# Fitting an antibody to a DUF4325 domain

How can one binder satisfy a surface where acids, lysines and hydrophobic side chains lie close together? Charged groups need partners to repay the cost of leaving water, while nonpolar ones need a close fit. A largely helical site on a DUF4325 domain-containing protein from Prevotellaceae poses this problem for an antibody Fv.

Target: MATIKINDHITLNQGITSEEGEPIYKLIVDSLSKNEDVTLDFKDVTFLTTAFLNVVIGTLYKDYTSEQLQSKLHVQNINDETAARIKKVTTNAKAFYENEAKFNEAVDSSIYGNM

Starting design: VH: EVQLVQSGAEVKKPGASVKVSCKASGYTITIYVTYWVRQAPGQGLEWIGEIIPQYKYTNFNEKFKSRATLTVDTSTSTAYLELSSLRSEDTAVYYCARDDFDDYWGQGTLVTVSS VL: DIQMTQSPSSLSASVGDRVTITCKASQNIEKDLAWFQQKPGKAPKGLIRSASTLQSGVPSRFSGSGSGTDFTLTISSLQPEDFATYYCQQQYGARWTFGQGTKVEIK

The two are predicted to dock like this:
């Protein structure tokens, strides 16, 4: 079990850029690759952009299912604004990567279906 | 098949409480946001609040915040809305809904508050 | 809270008509706007989210447009099953709000 304090990775208590999110994303993936739970702690965070949250949370849906993330990825100390942003980012990411998976599946089926 | 099945109609006196259930089947209730909407006779839709079990998070329309409670029982795959200190203007059909790219709705539960 | 105002409150139309319903937000909500259809005695049905994205199974005669504060639902050729009440809903804020509804009736 790992706890990642978001405020340790940002400046002025604000998560603004994709670049700020990348180290956090890598820490999450490191824990998940070891089959470990990870908790994101938003204590003292005053502002978050969609760009930051897309990198930290949204991109996880590329390689992990909703079931995996529901069981392994936890959050704490979120306020109403943060919850709304995470919900929006999560919904968009599920939709985007689900469509990408359907495209890849169709390509694979086309290749193998004629064998 | 995704389904949301709600509890039956209720008749209550002013000052009582009501607890409406919403049983989910065909999916894991904790992965999705569940929200609640009501509709008074002849009136429009009114958002009551939401529960995001993954984030241990609830949020409410300010109108209901002091009187409403949202919970999820994962063992029975059931969401609950409890509304206390009922008044005649709480007479409405209450709906649960699953929010994601595609949404699914319960059939509605009529709650009548009268003498 | 973010208030949503629909126009018109009701309209009468014939099968085959082009129908336009507007929704105005009290503040910028980007594209975080959904449209719902409701028939009497039934639960609402989602039509569009993110202002313009059709939900699964929704006929292509439905379309949504707009961003910021001004949004439009269009039915290009009204069908008998489209006589219903339509609601917009902002999904931008932490607390969602519906518009007042627009009833589409047979002329």
């Amino acid at each position: 079990m790992a706890t990642i304090k978001i405020n340790d990775h940002i400046t002025l208590n604000q998560g603004i850029t994709s670049e700020e999110g990348e180290p956090i994303y890598k820490l999450i993936v490191d824990s998940l690759s070891k089959n470990e739970d990870v908790t994101l702690d938003f204590k003292d965070v005053t502002f978050l952009t969609t760009a930051f949250l897309n990198v930290v949370i949204g991109t996880l849906y590329k390689d992990y299912t909703s079931e995996q993330l529901q069981s392994k990825l936890h959050v704490q100390n979120i306020n109403d604004e943060t919850a709304a942003r995470i919900k929006k980012v999560t919904t968009n990411a599920k939709a985007f990567y689900e469509n990408e998976a359907k495209f890849n599946e169709a390509v694979d089926s086309s290749i193998y279906g004629n064998m | 098949e995704v389904q949301l099945v709600q509890s039956g109609a209720e008749v209550k006196k002013p000052g009582a409480s009501v607890k409406v259930s919403c049983k989910a089947s065909g999916y894991t209730i904790t992965i999705y946001v569940t929200y609640w909407v009501r509709q008074a006779p002849g009136q429009g839709l009114e958002w009551i609040g939401e529960i995001i079990p993954q984030y241990k998070y609830t949020n409410f329309n300010e109108k209901f915040k002091s009187r409403a409670t949202l919970t999820v029982d994962t063992s029975t795959s059931t969401a609950y809305l409890e509304l206390s200190s009922l008044r005649s203007e709480d007479t409405a059909v209450y709906y649960c809904a699953r929010d994601d790219f595609d949404d699914y709705w319960g059939q509605g539960t009529l709650v009548t508050v009268s003498s | 809270d973010i208030q949503m105002t629909q126009s018109p409150s009701s309209l009468s139309a014939s099968v085959g008509d082009r129908v336009t319903i507007t929704c105005k937000a009290s503040q910028n909500i980007e594209k975080d706007l959904a449209w719902f259809q409701q028939k009497p005695g039934k639960a609402p049905k989602g039509l569009i989210r993110s202002a313009s994205t059709l939900q699964s199974g929704v006929p292509s005669r439905f379309s949504g447009s707009g961003s910021g504060t001004d949004f439009t639902l269009t039915i290009s050729s009204l069908q008998p099953e489209d006589f219903a009440t339509y609601y917009c809903q902002q999904q931008y804020g932490a607390r969602w709000t519906f518009g007042q509804g627009t009833k589409v009736e047979i002329k």

HC and LC denote the heavy and light chains, each numbered sequentially. Every structure here is predicted, and every verdict on binding is computed from those structures rather than measured.

Initially, HC Y55 and Y57 in CDR-H2 lie against target V75, I78, D80, A83 and I86. HC E50 pairs with target K87, and LC E30 and D32 with target K88. Each variant is built on the best design so far, called the template, and its edits are kept only if it does better.

## Variant 1

What follows from HC Y55K, Y57R and N59L, all in CDR-H2?

Result: The variant is far less likely to bind, by the model. Its pose is different. HC K55 has no stable partner, while HC R57 and L59 land around target N92 and F96. Replacing both rings with flexible cations plausibly removes the grip around target I78, though the edits cannot be separated.

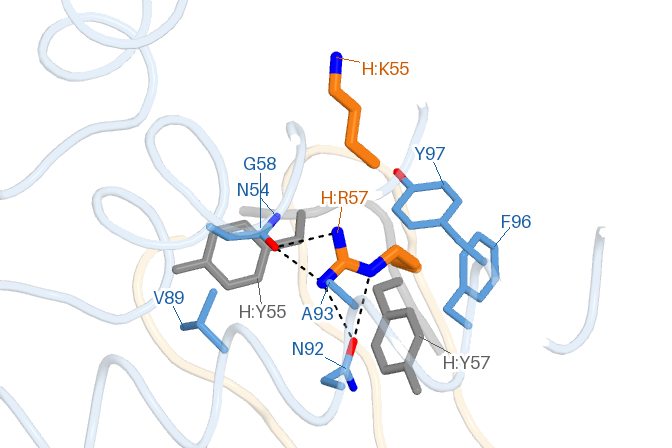
HC Y57R and Y55K near target N92, F96 and Y97, with the old binder laid onto the new pose (old side chains gray, new orange, target blue). The close-ups each come from a single predicted structure, whose polar contacts are dashed; only those that persist from model to model count as bonds in the text.

## Variant 2

Does HC F101Y, in CDR-H3, change the prediction?

Result: Modelled binding is about the same. Either ring rests on target A95, and the added hydroxyl finds no evident use.

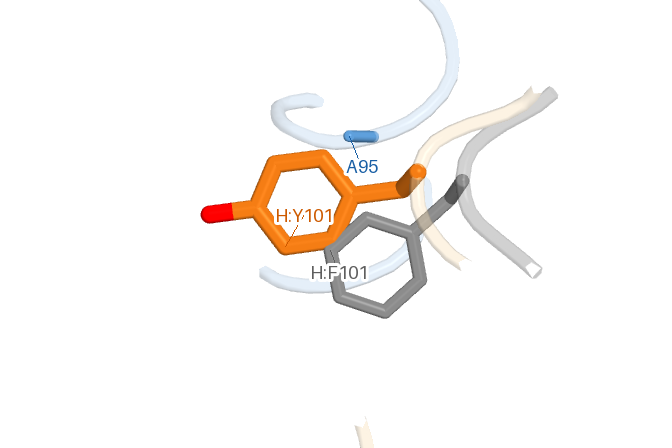
HC F101Y beside target A95.

## Variant 3

How do HC E50N and Y55R fare together?

Result: The model finds binding far less likely. No reliable pose emerges. Asparagine cannot preserve the salt bridge to target K87, and arginine brings charge where tyrosine covered target V75, I78 and I86. Either could be costly.

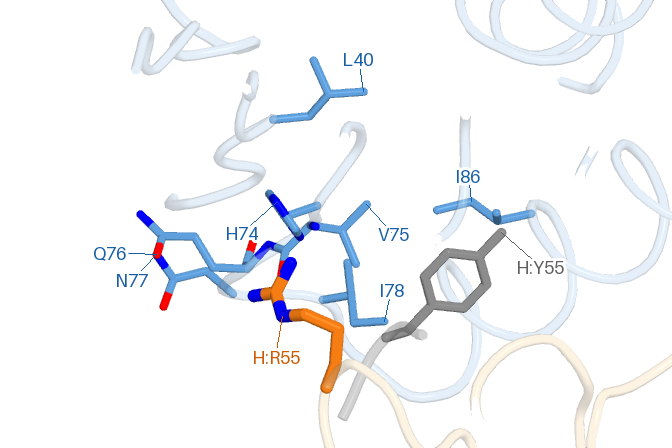
HC Y55R laid onto the earlier pose, near target V75, I78 and I86.

## Variant 4

What about HC D100W in CDR-H3 with LC Y92S in CDR-L3?

Result: Predicted binding becomes far less likely. HC D100 only grazed target T91 and K94, and the tryptophan merely brushes target N92. Neither residue at LC 92 holds a steady contact. The pose shifts and LC contacts with target K88 are lost, perhaps to accommodate the bulky indole.

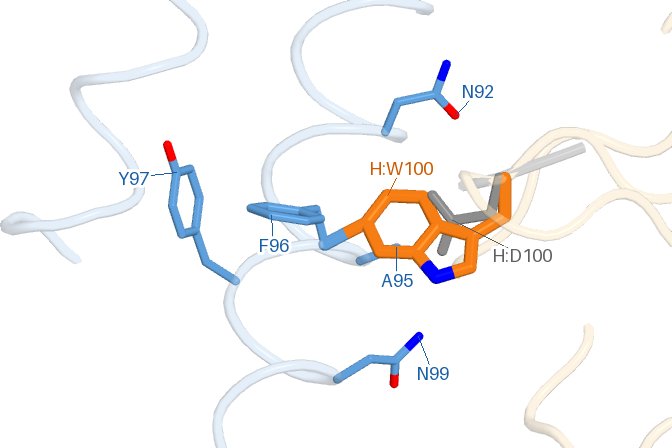
HC D100W near target N92, A95 and F96, with the old binder laid onto the new pose.

## Variant 5

What happens with the shorter side chains of HC E50D and Y57N?

Result: By the model, this variant is much less likely to bind. Its pose is uncertain. Aspartate keeps the charge but may fall short of target K87. Asparagine can hydrogen-bond, yet lacks the ring that covered target I78, D80 and A83.

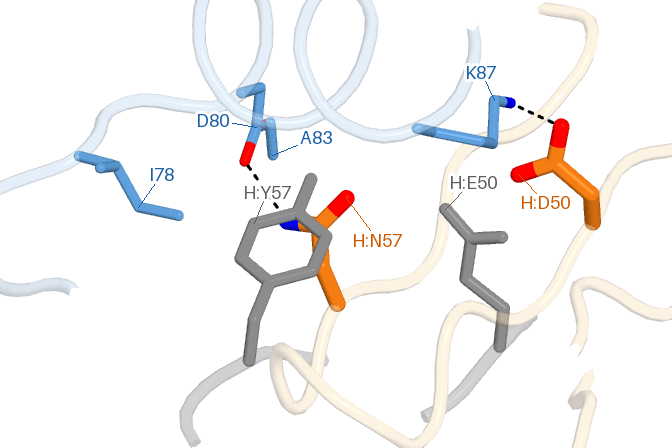
HC Y57N and E50D with target I78, D80, A83 and K87.

## Variant 6

How does the model judge HC Q54L, Y57R and D100E?

Result: Binding is far less likely in its view, and it settles on no dependable pose. HC Q54 had touched target Q70, while HC D100 was peripheral. Losing the HC Y57 ring is a recurring suspect, but is again mixed with other edits.

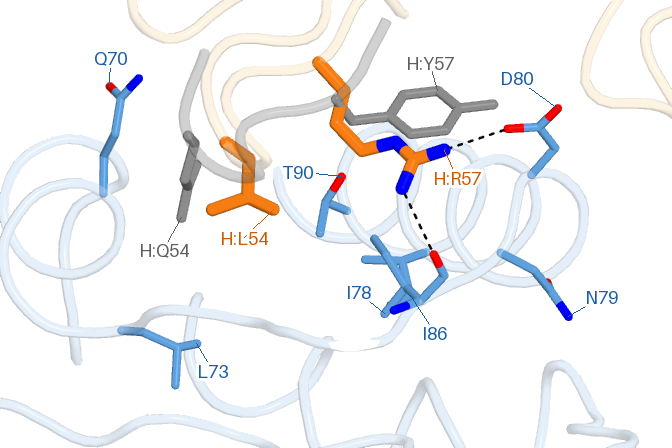
HC Y57R and Q54L with target Q70, I78 and D80.

## Variant 7

What do HC V33T in CDR-H1, HC Q54E and LC A94P in CDR-L3 do?

Result: This variant is more likely to bind, by the model, and becomes the template. HC T33 lies against target K87, as valine did. HC E54 trades contact with target Q70 for a salt bridge to target K94. LC P94 extends alanine's contact with target D80 to E81 and A84.

Elsewhere, HC D99 pairs with target K87, and HC Y57 adds contact with target N79 and a hydrogen bond to the D80 backbone. The LC loosens its hold on target K88. Better charge matching and a stiffer loop may both help, but no edit is isolated.

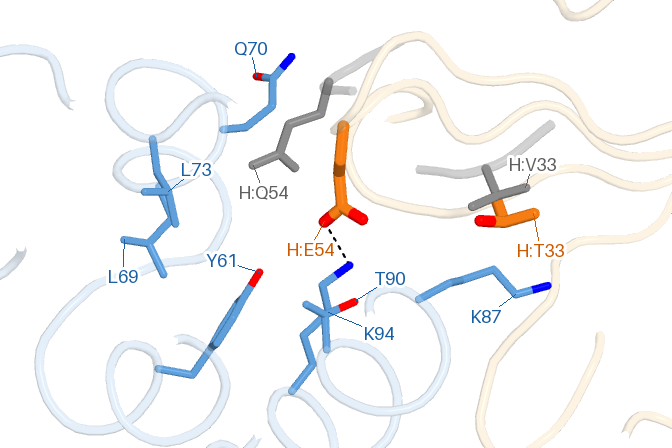
HC Q54E and V33T with target Q70, K87 and K94.

## Variant 8

Where do HC F101I, LC Y92E and LC P94Y lead?

Result: The computed chance of binding falls sharply. HC I101 still meets target A95, and LC 92 still only skims target K88. LC Y94 keeps target D80 and E81 but loses A84, and the salt bridge from LC R95 to target D80 disappears. Removing proline may unsettle this loop.

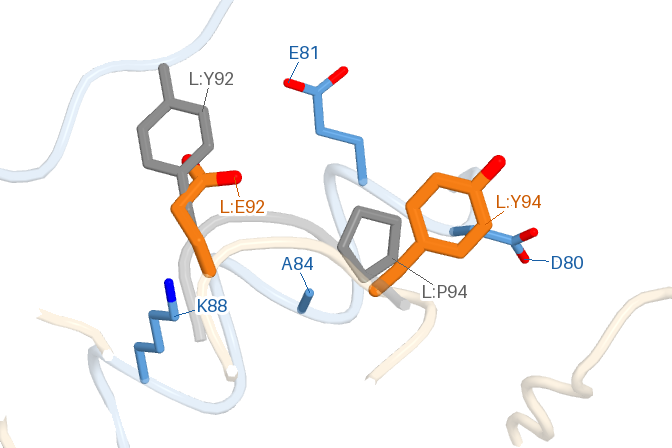
LC P94Y and Y92E with target D80, E81, A84 and K88.

## Variant 9

What is the effect of HC I31Y, in CDR-H1, with HC F101I?

Result: The model rates binding about as likely as before. HC Y31 adds target Q70 to its contacts with S66 and E67, and retains the backbone hydrogen bond to target K94. HC I101 stays on target A95, and its apparent harmlessness here points to the LC edits in variant 8.

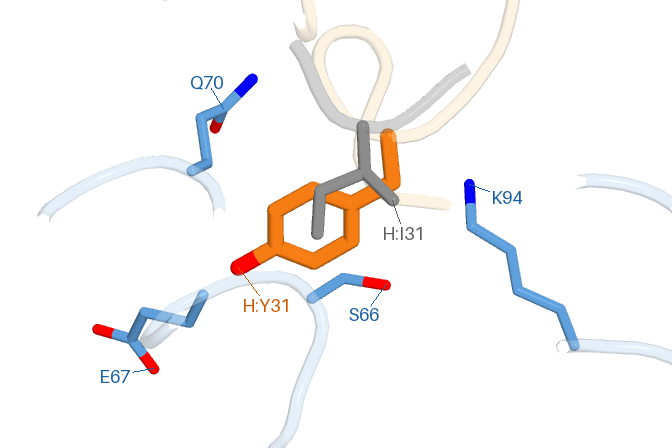
HC I31Y with target S66, E67, Q70 and K94.

## Variant 10

How does HC F101Y behave on the current template?

Result: Predicted binding is again essentially unchanged. Both rings touch target A95, whose methyl group offers a hydroxyl nothing to bond with.

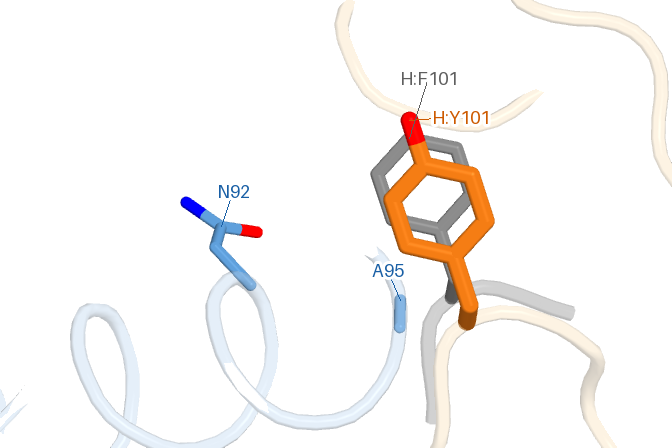
HC F101Y near target N92 and A95.

## Variant 11

What comes of HC Y55W alone?

Result: Binding becomes more likely, by the model, and this is the new template. Tyrosine covered target V75, I78 and I86. Tryptophan gives up I78 but spans target L73, V75, I86 and T90. Its broader ring probably fills this mostly nonpolar patch between strand and helix more completely.

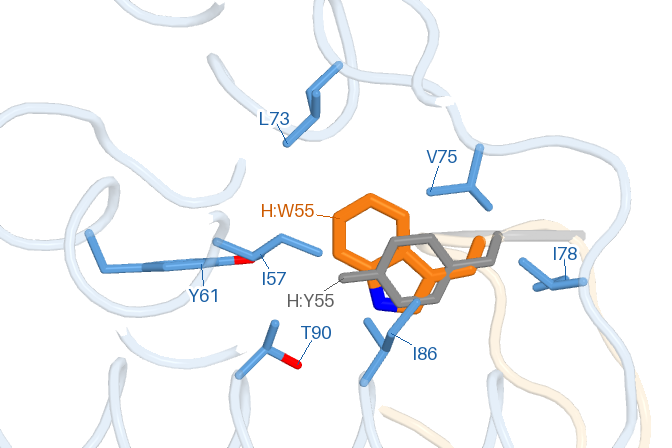
HC Y55W among target L73, V75, I86 and T90.

## Variant 12

How do HC Y32W, in CDR-H1, and HC Y57G balance?

Result: The pair leaves the design less likely to bind, by the model. HC W32 reaches target K94 and A95, where tyrosine had no steady contact. Glycine, however, forfeits the HC Y57 packing on target I78, N79, D80 and A83, along with its hydrogen bonds. That loss probably outweighs the gain.

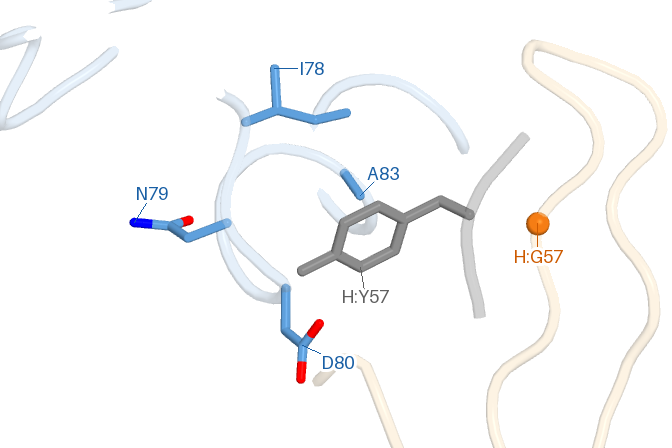
HC Y57G with target I78, N79, D80 and A83.

## Variant 13

What if HC I52W, in CDR-H2, accompanies the reversions HC W55Y and LC P94A?

Result: Modelled binding is far less likely. HC W52 keeps target K87 and exchanges A83 for I86. HC Y55 hydrogen-bonds to target Y61 but retains only V75 of tryptophan's patch, and LC A94 loses target E81. HC Y57 also slips off target I78 and N79. Crowding by the new indole may compound the reversions.

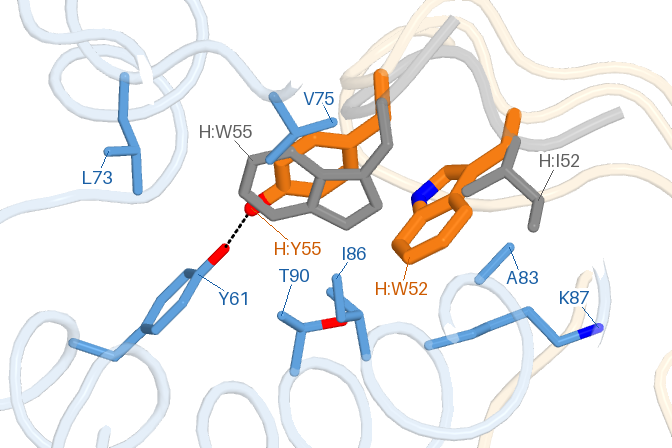
HC W55Y and I52W with target Y61, V75, I86 and K87.

## Variant 14

What does HC Y57R do alongside HC D99I in CDR-H3?

Result: The model considers this variant less likely to bind. Arginine forms a salt bridge with target D80, bonds to the I78 backbone and touches A83, but lacks tyrosine's wider packing. Isoleucine abandons the salt bridge to target K87. Renewed LC contacts with target K88 do not make up the difference.

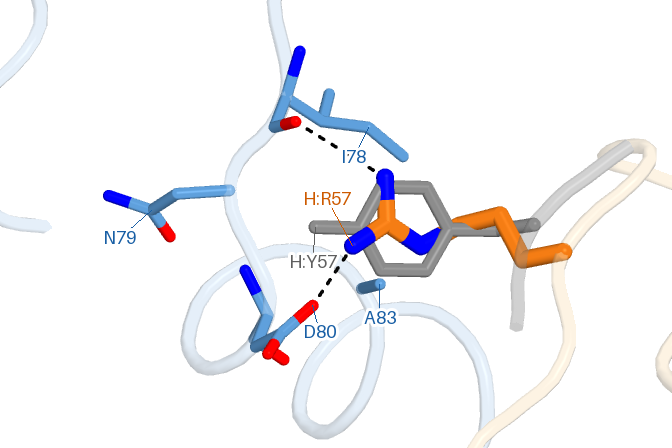
HC Y57R with target I78, N79, D80 and A83.

## Variant 15

How does HC N59R fare by itself?

Result: Binding is predicted to be less likely. Asparagine rested against target D80, yet arginine does not pair with that acid. It lies on target A84, close to K87, so repulsion between positive charges is a reasonable explanation.

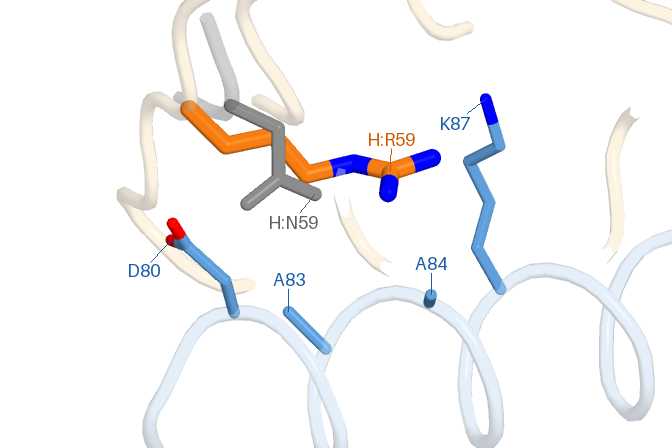
HC N59R with target D80, A84 and K87.

## Variant 16

What changes with HC F101R and LC Y92S?

Result: The modelled likelihood of binding holds about level. Arginine lies on target A95 as the ring did, and serine gives up only a glancing contact with target K88. Tolerance of LC Y92S here suggests that HC D100W drove the loss in variant 4, although the template differs.

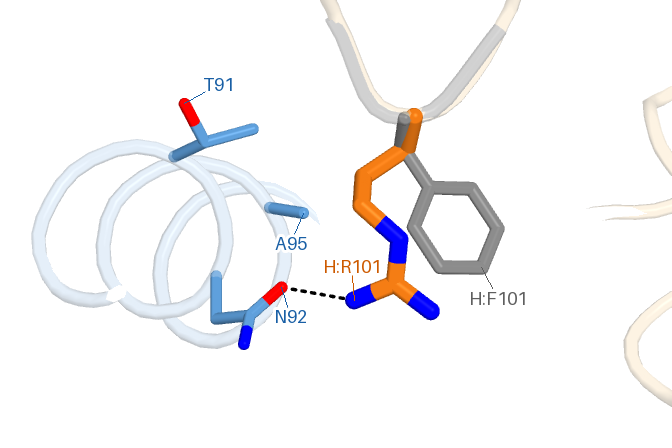
HC F101R near target T91, N92 and A95.

## Variant 17

What happens when LC P94K is placed beside target D80 and E81?

Result: The variant is far less likely to bind, by the model. Lysine touches target D80 without forming a salt bridge and loses E81, while LC R95 loses its own bridge to D80. Tyrosine here accompanied the same broken bridge, suggesting that proline helps position the neighbouring arginine.

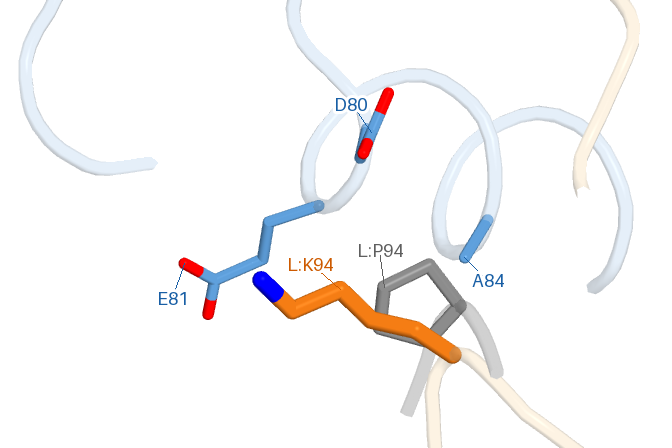
LC P94K with target D80, E81 and A84.

## Variant 18

What do HC I31L and D100G produce?

Result: By the model, binding is more likely, so both edits enter the template. Leucine extends isoleucine's contact with target S66 to E67 and Q70, keeping the backbone hydrogen bond to K94. Glycine, like aspartate, scarcely reaches target T91. Tyrosine at HC 31 made the same contacts without a gain, so contacts alone do not explain this. Shedding an unpaired charge or relaxing CDR-H3 may contribute.

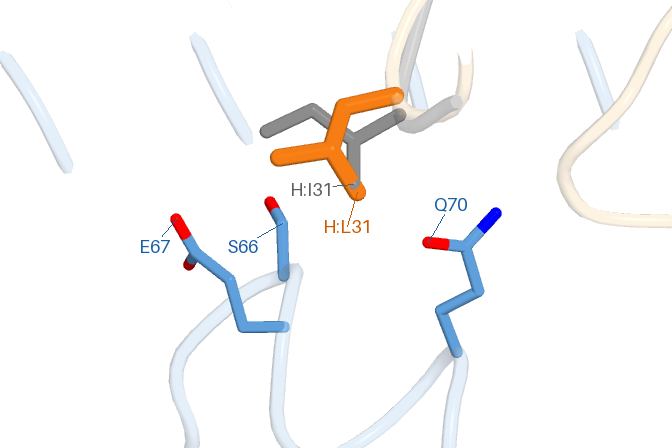
HC I31L with target S66, E67 and Q70.

## The final design

Variant 18 is the best overall, carrying HC I31L, V33T, Q54E, Y55W and D100G with LC A94P. The model is confident in its interface and finds it far more likely to bind than the starting design.

Final sequence: VH: EVQLVQSGAEVKKPGASVKVSCKASGYTITLYTTYWVRQAPGQGLEWIGEIIPEWKYTNFNEKFKSRATLTVDTSTSTAYLELSSLRSEDTAVYYCARDGFDDYWGQGTLVTVSS VL: DIQMTQSPSSLSASVGDRVTITCKASQNIEKDLAWFQQKPGKAPKGLIRSASTLQSGVPSRFSGSGSGTDFTLTISSLQPEDFATYYCQQQYGPRWTFGQGTKVEIK

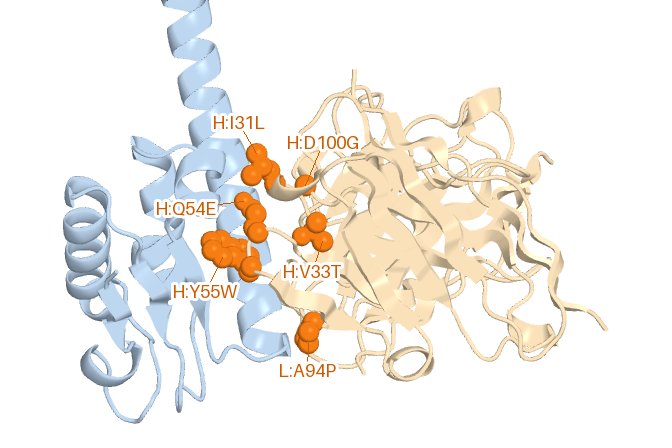
The whole final complex, with the target pale blue, the binder pale orange and side chains that differ from the start as orange spheres.

## What this target wants

The predictions favor an aromatic anchor in CDR-H2: tryptophan at HC 55 against target L73, V75, I86 and T90, and tyrosine at HC 57 along target I78 to A83. Around it they favor matched charges, with HC E50 and D99 at target K87, HC E54 at target K94, and LC R95 at target D80 and E81, preceded by proline at LC 94. Support for the individual acids, and for leucine at HC 31 and glycine at HC 100, comes only from combined edits.

HC 101 accepts varied side chains, and LC 92 tolerates serine. Extra contacts with target K88 do not by themselves mark a better design. The predictions argue most directly against arginine at HC 59 and lysine at LC 94. They also discourage, less directly, removing either CDR-H2 ring or placing tryptophan at HC 52 or 100.